# Side-chain swaps in a nanobody against a 2Fe-2S ferredoxin-type domain

A phenylalanine on a surface loop is the landmark of this site, which also takes in a cysteine-bearing loop and an acidic stretch of helix. The target is a 2Fe-2S ferredoxin-type domain-containing protein from Actinomycetes, and the binder is a 121-residue nanobody.

Target sequence: MPRFRLRRPEPAPAASSEGRFEVELRRSGRTVAVPPGVTVLDAIRARGVEIESMCRSGICGSCQTRVLAGRVEHRDGFLTEEERERFMTPCVSRAPAGERIVLDL

Starting nanobody: QVQLVESGGGLVQAGGSLRLSCAASGFTYSIKRMHWYRQAPGKEREWVAAIHAKTGETHYADSVKGRFTISRDNAKNTVYLQMNSLKPEDTAVYYCNVQAIDDDDRVEHYWGQGTQVTVSA

In silico complex, binder last:
Amino acid sequence: MPRFRLRRPEPAPAASSEGRFEVELRRSGRTVAVPPGVTVLDAIRARGVEIESMCRSGICGSCQTRVLAGRVEHRDGFLTEEERERFMTPCVSRAPAGERIVLDL
Amino acid sequence: QVQLVESGGGLVQAGGSLRLSCAASGFTYSIKRMHWYRQAPGKEREWVAAIHAKTGETHYADSVKGRFTISRDNAKNTVYLQMNSLKPEDTAVYYCNVQAIDDDDRVEHYWGQGTQVTVSA
């Protein structure tokens, strides 16, 4: 009796358990909501704010952004521990649900 | 004054190789990463490769893995891109990018003017 796994792919990892938080963009004067399943990078770009990044996987470091306030959940594979003290990678890293982080953007 | 000078571009047949160079000078701040980007006509600029200035760790876009190698000469403050097994799809203007962090922890990106790479079939 074969167990046939047809047309029911497993849910995408990492997107479903995260909460909504806010990102204040200090230099552009905008506040952006980041819902579950949306990266900080995509949320920022949807508001027309430019940021250097194209790898989108946290491996190139090009999106490294100064964090002015708030707690970050770091998920990148490229920043050093020293860098994570003051920076984040919006392409993969987030904040806890209900948090408000402030970026130098 | 910050300057990024790319060189090494040119015309090459498919399957050939080129080595790009980017000499960085005039930085008073800590260089954190050096990158290569490229832009084909009518397309968005895309990231190609990165090297971390302190650790030497490298990363590549999937489209160039196994064919391109980024490296750095710490003594000359120069980054290289060795491009092997070139394809017509690699035709683009290649840009050097330096990511630096100033004393106030501001992240700044500096761009070179670009060097043309053309790969003929």

Every structure and outcome here is a computed prediction, and none has been tested experimentally. Residues are numbered sequentially along each chain, without an antibody numbering scheme. Each mutant is made from, and compared with, the best design so far, called the parent.

## 1. R33->S

Assuming the binder acquires R33->S in CDR1, the complex is predicted to be more stable. The arginine lies against target G61 and F78, hydrogen-bonds to target Q64 and forms a salt bridge with target E83. Serine keeps only the F78 contact, but the binder's neighbouring K32 takes over both Q64 and E83. A small residue here probably gives the lysine room to reach them. S33 is carried forward.

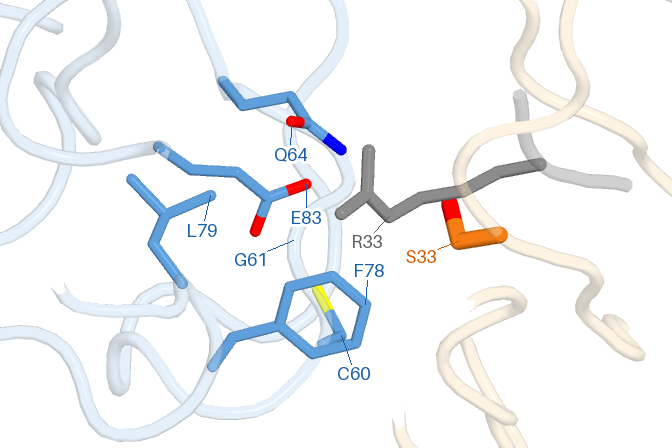
R33->S, with the old side chain in gray, the new one in orange and target residues, including Q64, F78 and E83, in blue. In every panel, a dashed line is a polar contact in that particular model; only those that persist from model to model count as bonds in the text.

## 2. D104->Y

In terms of predicted binding, D104->Y in CDR3 puts the mutant on par with the parent. Both residues hydrogen-bond to target R66 through their backbone, which may explain why trading a small acid for a large aromatic matters so little. The parent keeps its aspartate.

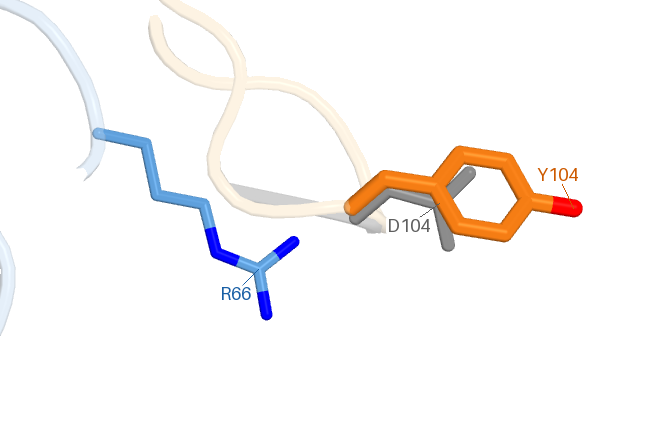
The binder's D104->Y beside target R66.

## 3. R106->K

What R106->K does in CDR3 is leave computed binding as it was. Lysine, like arginine, rests against target R27, so the swap still places positive charge next to positive charge. Contacts come and go elsewhere with no clear net effect, and R106 stays.

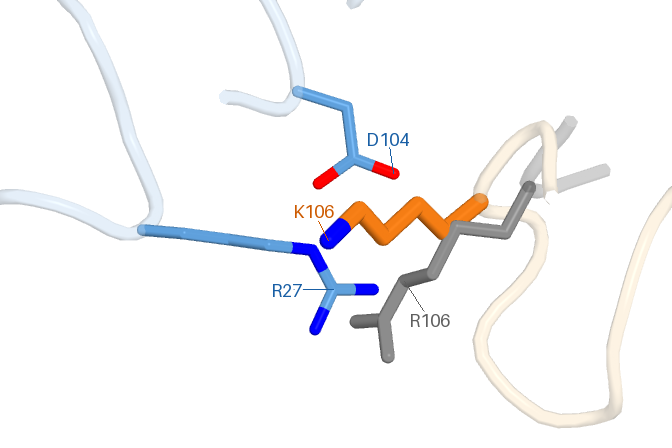
R106->K with target R27 and target D104.

## 4. H52->T

For binding to the target, H52->T in CDR2 is predicted to be harmful. The histidine sits against target F78 and hydrogen-bonds to target E83, a double role that suits a flat, polar ring. Threonine may be too short to do the same, but the mutant cannot be placed reliably on the target, so its contacts are unknown. H52 is retained.

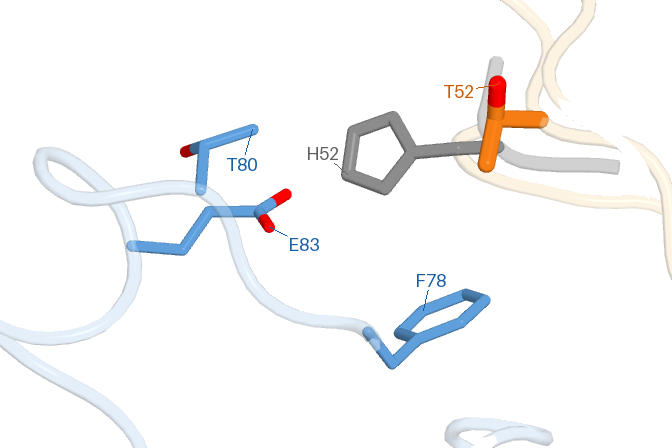
H52->T near target F78, T80 and E83.

## 5. V107->P

With V107->P in CDR3, the complex is expected to gain stability. Proline covers target Q64 and F87 just as valine does. Elsewhere, binder Q99 settles against target Q64 and gains a hydrogen bond to the backbone of target S62, while binder A50 meets target C60. Binder H35 and R45 lose contacts with the cysteine-bearing loop. Proline restricts the backbone and may hold CDR3 in a shape that fits this surface. P107 joins the parent.

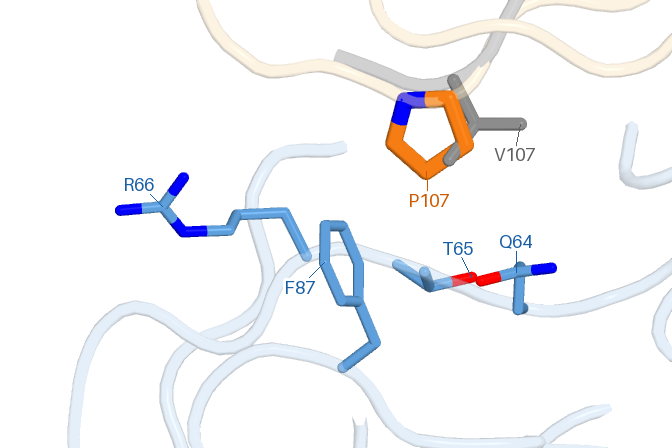
V107->P with target Q64, T65, R66 and F87.

## 6. S33->Y

In modelled binding, S33->Y makes the binder inferior to the parent. This CDR1 tyrosine keeps the contact with target F78, reaches target Q64 and hydrogen-bonds to target E83. However, binder K32 loses its hold on Q64 and its salt bridge to E83. Like the original arginine, the bulky ring seems to compete with the lysine for the same partners, so its own added contacts are a poor guide to the outcome. S33 stays.

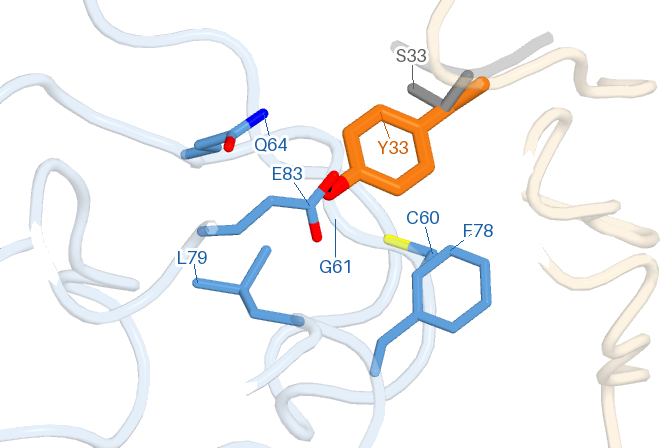
S33->Y among target G61, Q64, F78 and E83.

## 7. I101->L

The effect of I101->L in CDR3 is to boost predicted binding. Both isomers lean on target F87, and no contact changes elsewhere, so the contacts do not explain the gain. Leucine branches farther from the backbone and may simply fit the aromatic ring more comfortably. L101 is carried forward alongside S33 and P107.

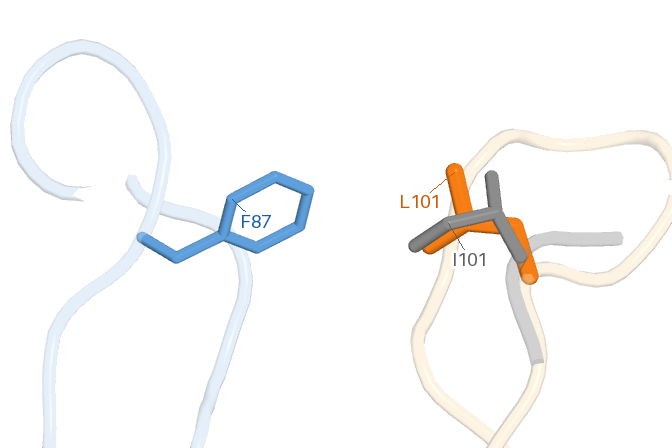
I101->L next to target F87.

## 8. K54->R

For computed binding, K54->R in CDR2 is largely inconsequential. The lysine's salt bridge with target E82, on the helix, gives way to a hydrogen bond from arginine to target T80. One polar interaction apparently stands in for the other. The parent keeps K54.

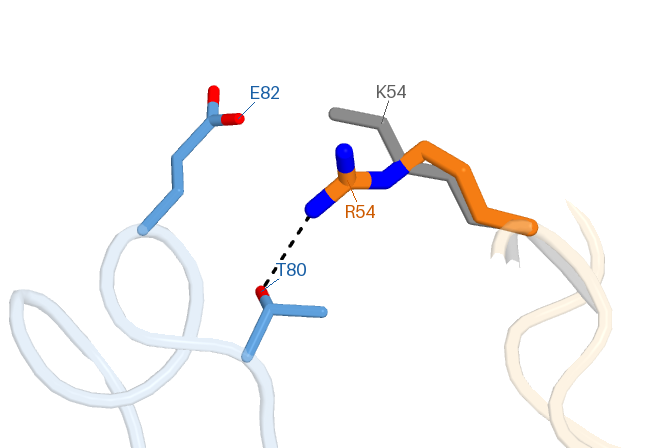
K54->R with target T80 and E82.

## 9. E57->L

If the binder takes on E57->L in CDR2, the modelled complex is about as stable as before. The parent's glutamate has no consistent partner, whereas leucine reaches target F78. At the same time, binder H59 leaves that ring and hydrogen-bonds to the backbone of target G77. The new nonpolar contact may therefore only replace an existing one. E57 remains.

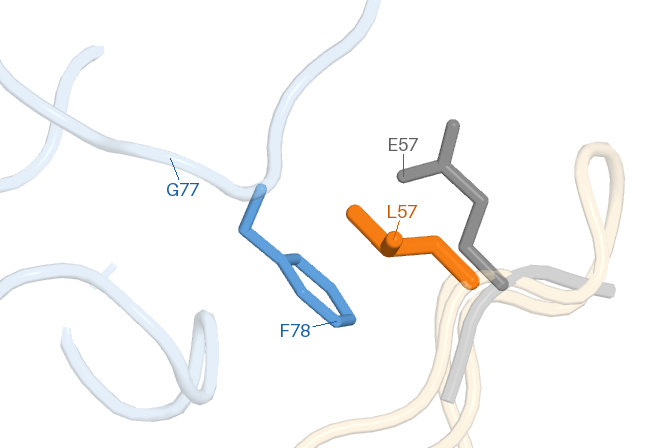
E57->L beside target G77 and F78.

## 10. L101->H

As far as predicted binding goes, L101->H leaves the mutant behind the parent. Leucine rests on target F87, while histidine at this CDR3 position finds no lasting contact. Binder K32 also lets go of target Q64 and F87, and a new F87 contact from binder D105 evidently does not compensate. The phenyl ring seems to prefer an aliphatic neighbour to a more polar imidazole. L101 is kept.

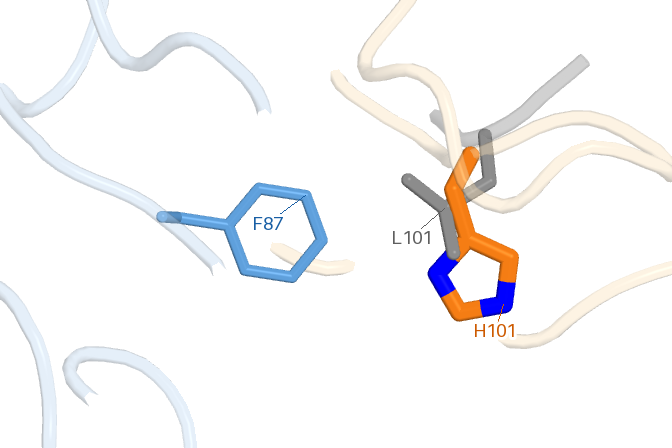
L101->H next to target F87.

## 11. K32->Y

What K32->Y does in CDR1 is sharply reduce modelled binding. The lysine lies along target Q64 and F87, hydrogen-bonds to Q64 and pairs its charge with target E83. Tyrosine merely touches Q64, and binder Q99 also loses its hydrogen bonds to target S62 and Q64. A rigid, neutral ring cannot replace a flexible chain with a charged tip, and it probably disturbs the surrounding polar network too. K32 stays.

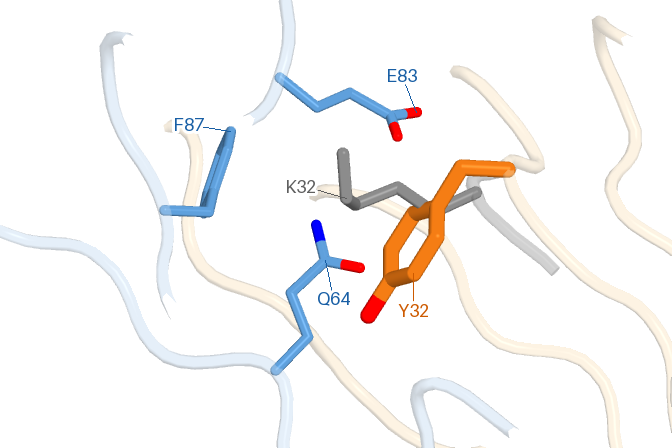
K32->Y with target Q64, E83 and F87.

## 12. D104->N

For binding to the target, D104->N in CDR3 is predicted to make little difference. The backbone hydrogen bond to target R66 survives the loss of the negative charge. Aspartate, tyrosine and asparagine all fare alike, suggesting that this binder position contributes mainly through its main chain. The parent is unchanged.

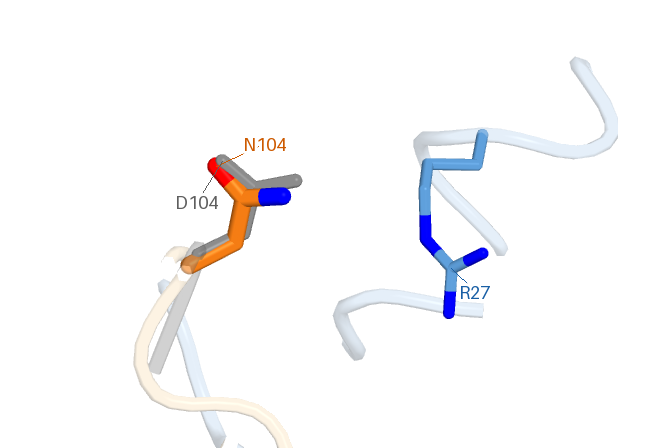
The binder's D104->N with target R27.

## 13. H109->N

Once the binder carries H109->N in CDR3, the complex is expected to be less stable. Histidine fits against target E52 and S62 and hydrogen-bonds to the S62 backbone, whereas asparagine only grazes these residues. Its amide can form hydrogen bonds, but the smaller side chain apparently falls short here. H109 is retained.

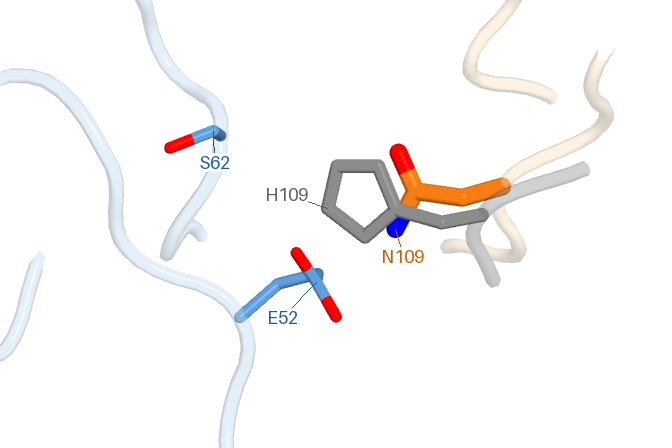
H109->N beside target E52 and S62.

## 14. A50->L

In terms of computed binding, A50->L in CDR2 makes the mutant far inferior to the parent. Alanine touches target C60, and leucine reaches target F78 as well. Meanwhile, binder W47 loses target C55, binder Y37 loses its hydrogen bond to target S62, and binder K32 leaves target F87. These scattered losses suggest that leucine acts as a wedge where there is room for little more than a methyl group. A50 stays.

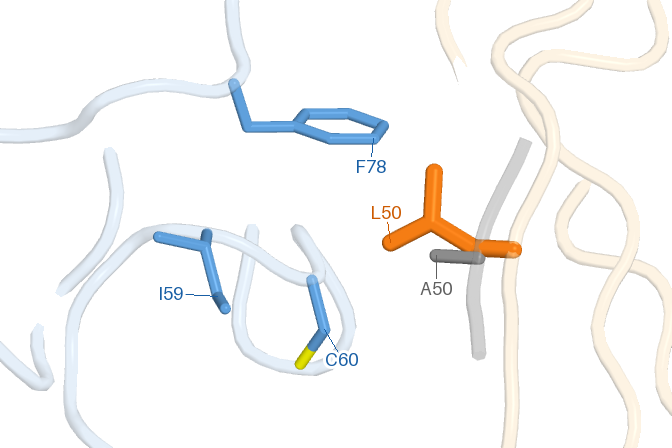
A50->L among target I59, C60 and F78.

## 15. S33->A

S33->A in CDR1 basically leaves predicted binding where it was. Alanine meets target F78 as serine does, so the hydroxyl looks dispensable. Hydrogen bonds from binder K32 to target Q64 and from binder Y37 to target S62 drop out, perhaps offset by binder Q99 gaining one to the backbone of target G61. The parent keeps S33.

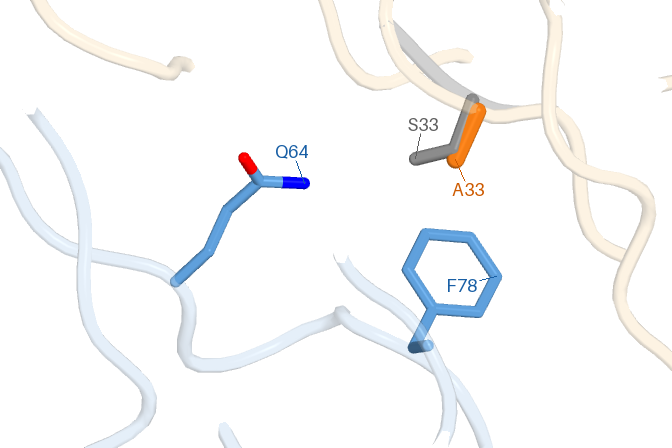
S33->A with target Q64 and F78.

## 16. H109->K

For modelled binding, H109->K in CDR3 is detrimental. Lysine preserves the contacts with target E52 and S62, including the backbone hydrogen bond, so the local contacts do not explain the result. The cost may lie elsewhere: binder R106 comes close to the like-charged target R66, and binder K32 slips off target F87. H109 remains in place.

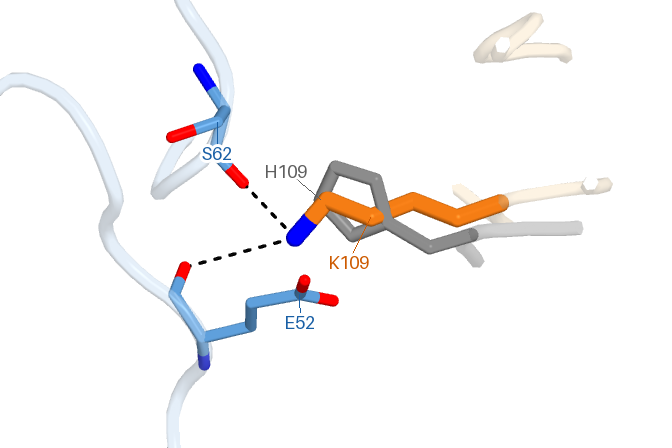
H109->K beside target E52 and S62.

## 17. H59->E

Assuming H59->E enters CDR2, the predicted complex loses stability. The binder's histidine spans target I59 and F78, while glutamate keeps only I59. A carboxylate favors water and is probably a poor substitute for a ring beside these nonpolar side chains. Binder H59 is kept.

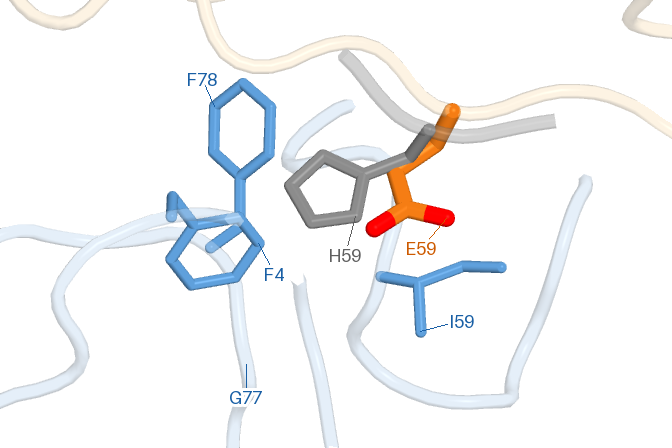
The binder's H59->E near target I59, G77 and F78.

## 18. S33->T

In expected binding, S33->T in CDR1 leaves the mutant level with the parent. Threonine keeps the contact with target F78 and adds a hydrogen bond to target Q64, while binder Y37 loses its bond to target S62. It appears small enough to leave binder K32 undisturbed. The swap is not carried forward.

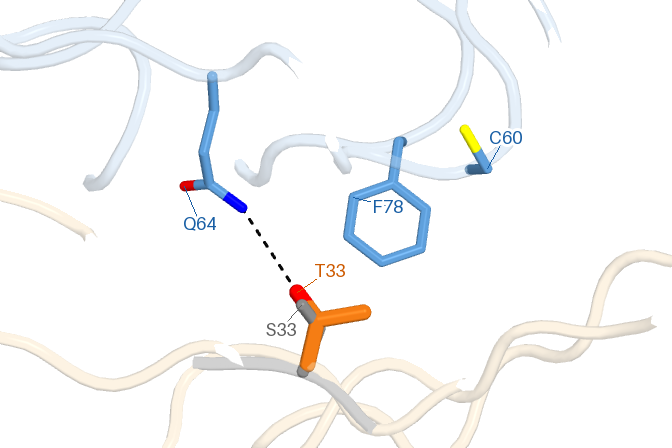
S33->T with target C60, Q64 and F78.

## What this target wants from a binder

The best design carries R33->S/I101->L/V107->P. It is predicted to bind far better than the starting nanobody, although confidence in its modelled interface is only moderate.

Final nanobody: QVQLVESGGGLVQAGGSLRLSCAASGFTYSIKSMHWYRQAPGKEREWVAAIHAKTGETHYADSVKGRFTISRDNAKNTVYLQMNSLKPEDTAVYYCNVQALDDDDRPEHYWGQGTQVTVSA

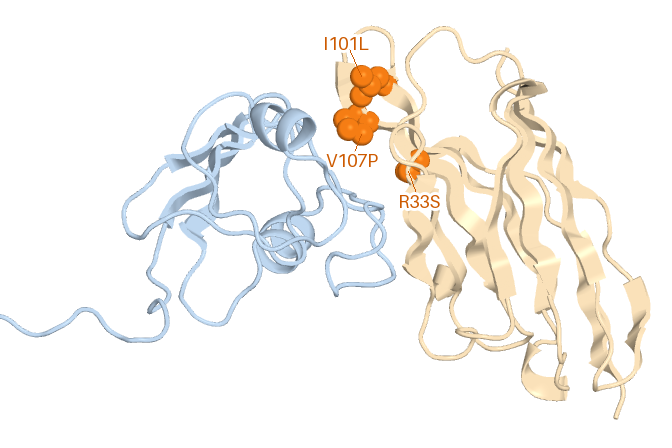
The whole final complex, with the target in pale blue, the binder in pale orange and the side chains from R33->S/I101->L/V107->P as orange spheres.

Around target Q64 and E83, the predictions favor a long, positively charged side chain at binder position 32, supported by the hydrogen-bonding binder Q99. Binder position 33 does best when small: serine, alanine and threonine are comparable, whereas arginine and tyrosine appear to keep K32 from its partners.

The target's phenylalanines are best served in different ways. Target F78 is favorably flanked by the rings of binder H52 and H59, while target F87 suits the nonpolar L101 and P107. Along the cysteine-bearing loop, the binder's framework Y37 and W47 cover target M54, and the tiny A50 sits against target C60. Binder H109 is preferred over asparagine or lysine beside target E52 and S62.

Binder positions 54, 57, 104 and 106 tolerate the swaps tried without a predicted gain. The predictions argue most strongly against bulk at binder position 50 and tyrosine at 32. They also disfavor a large residue at 33, a polar ring at 101, and giving up the histidines at 52, 59 and 109.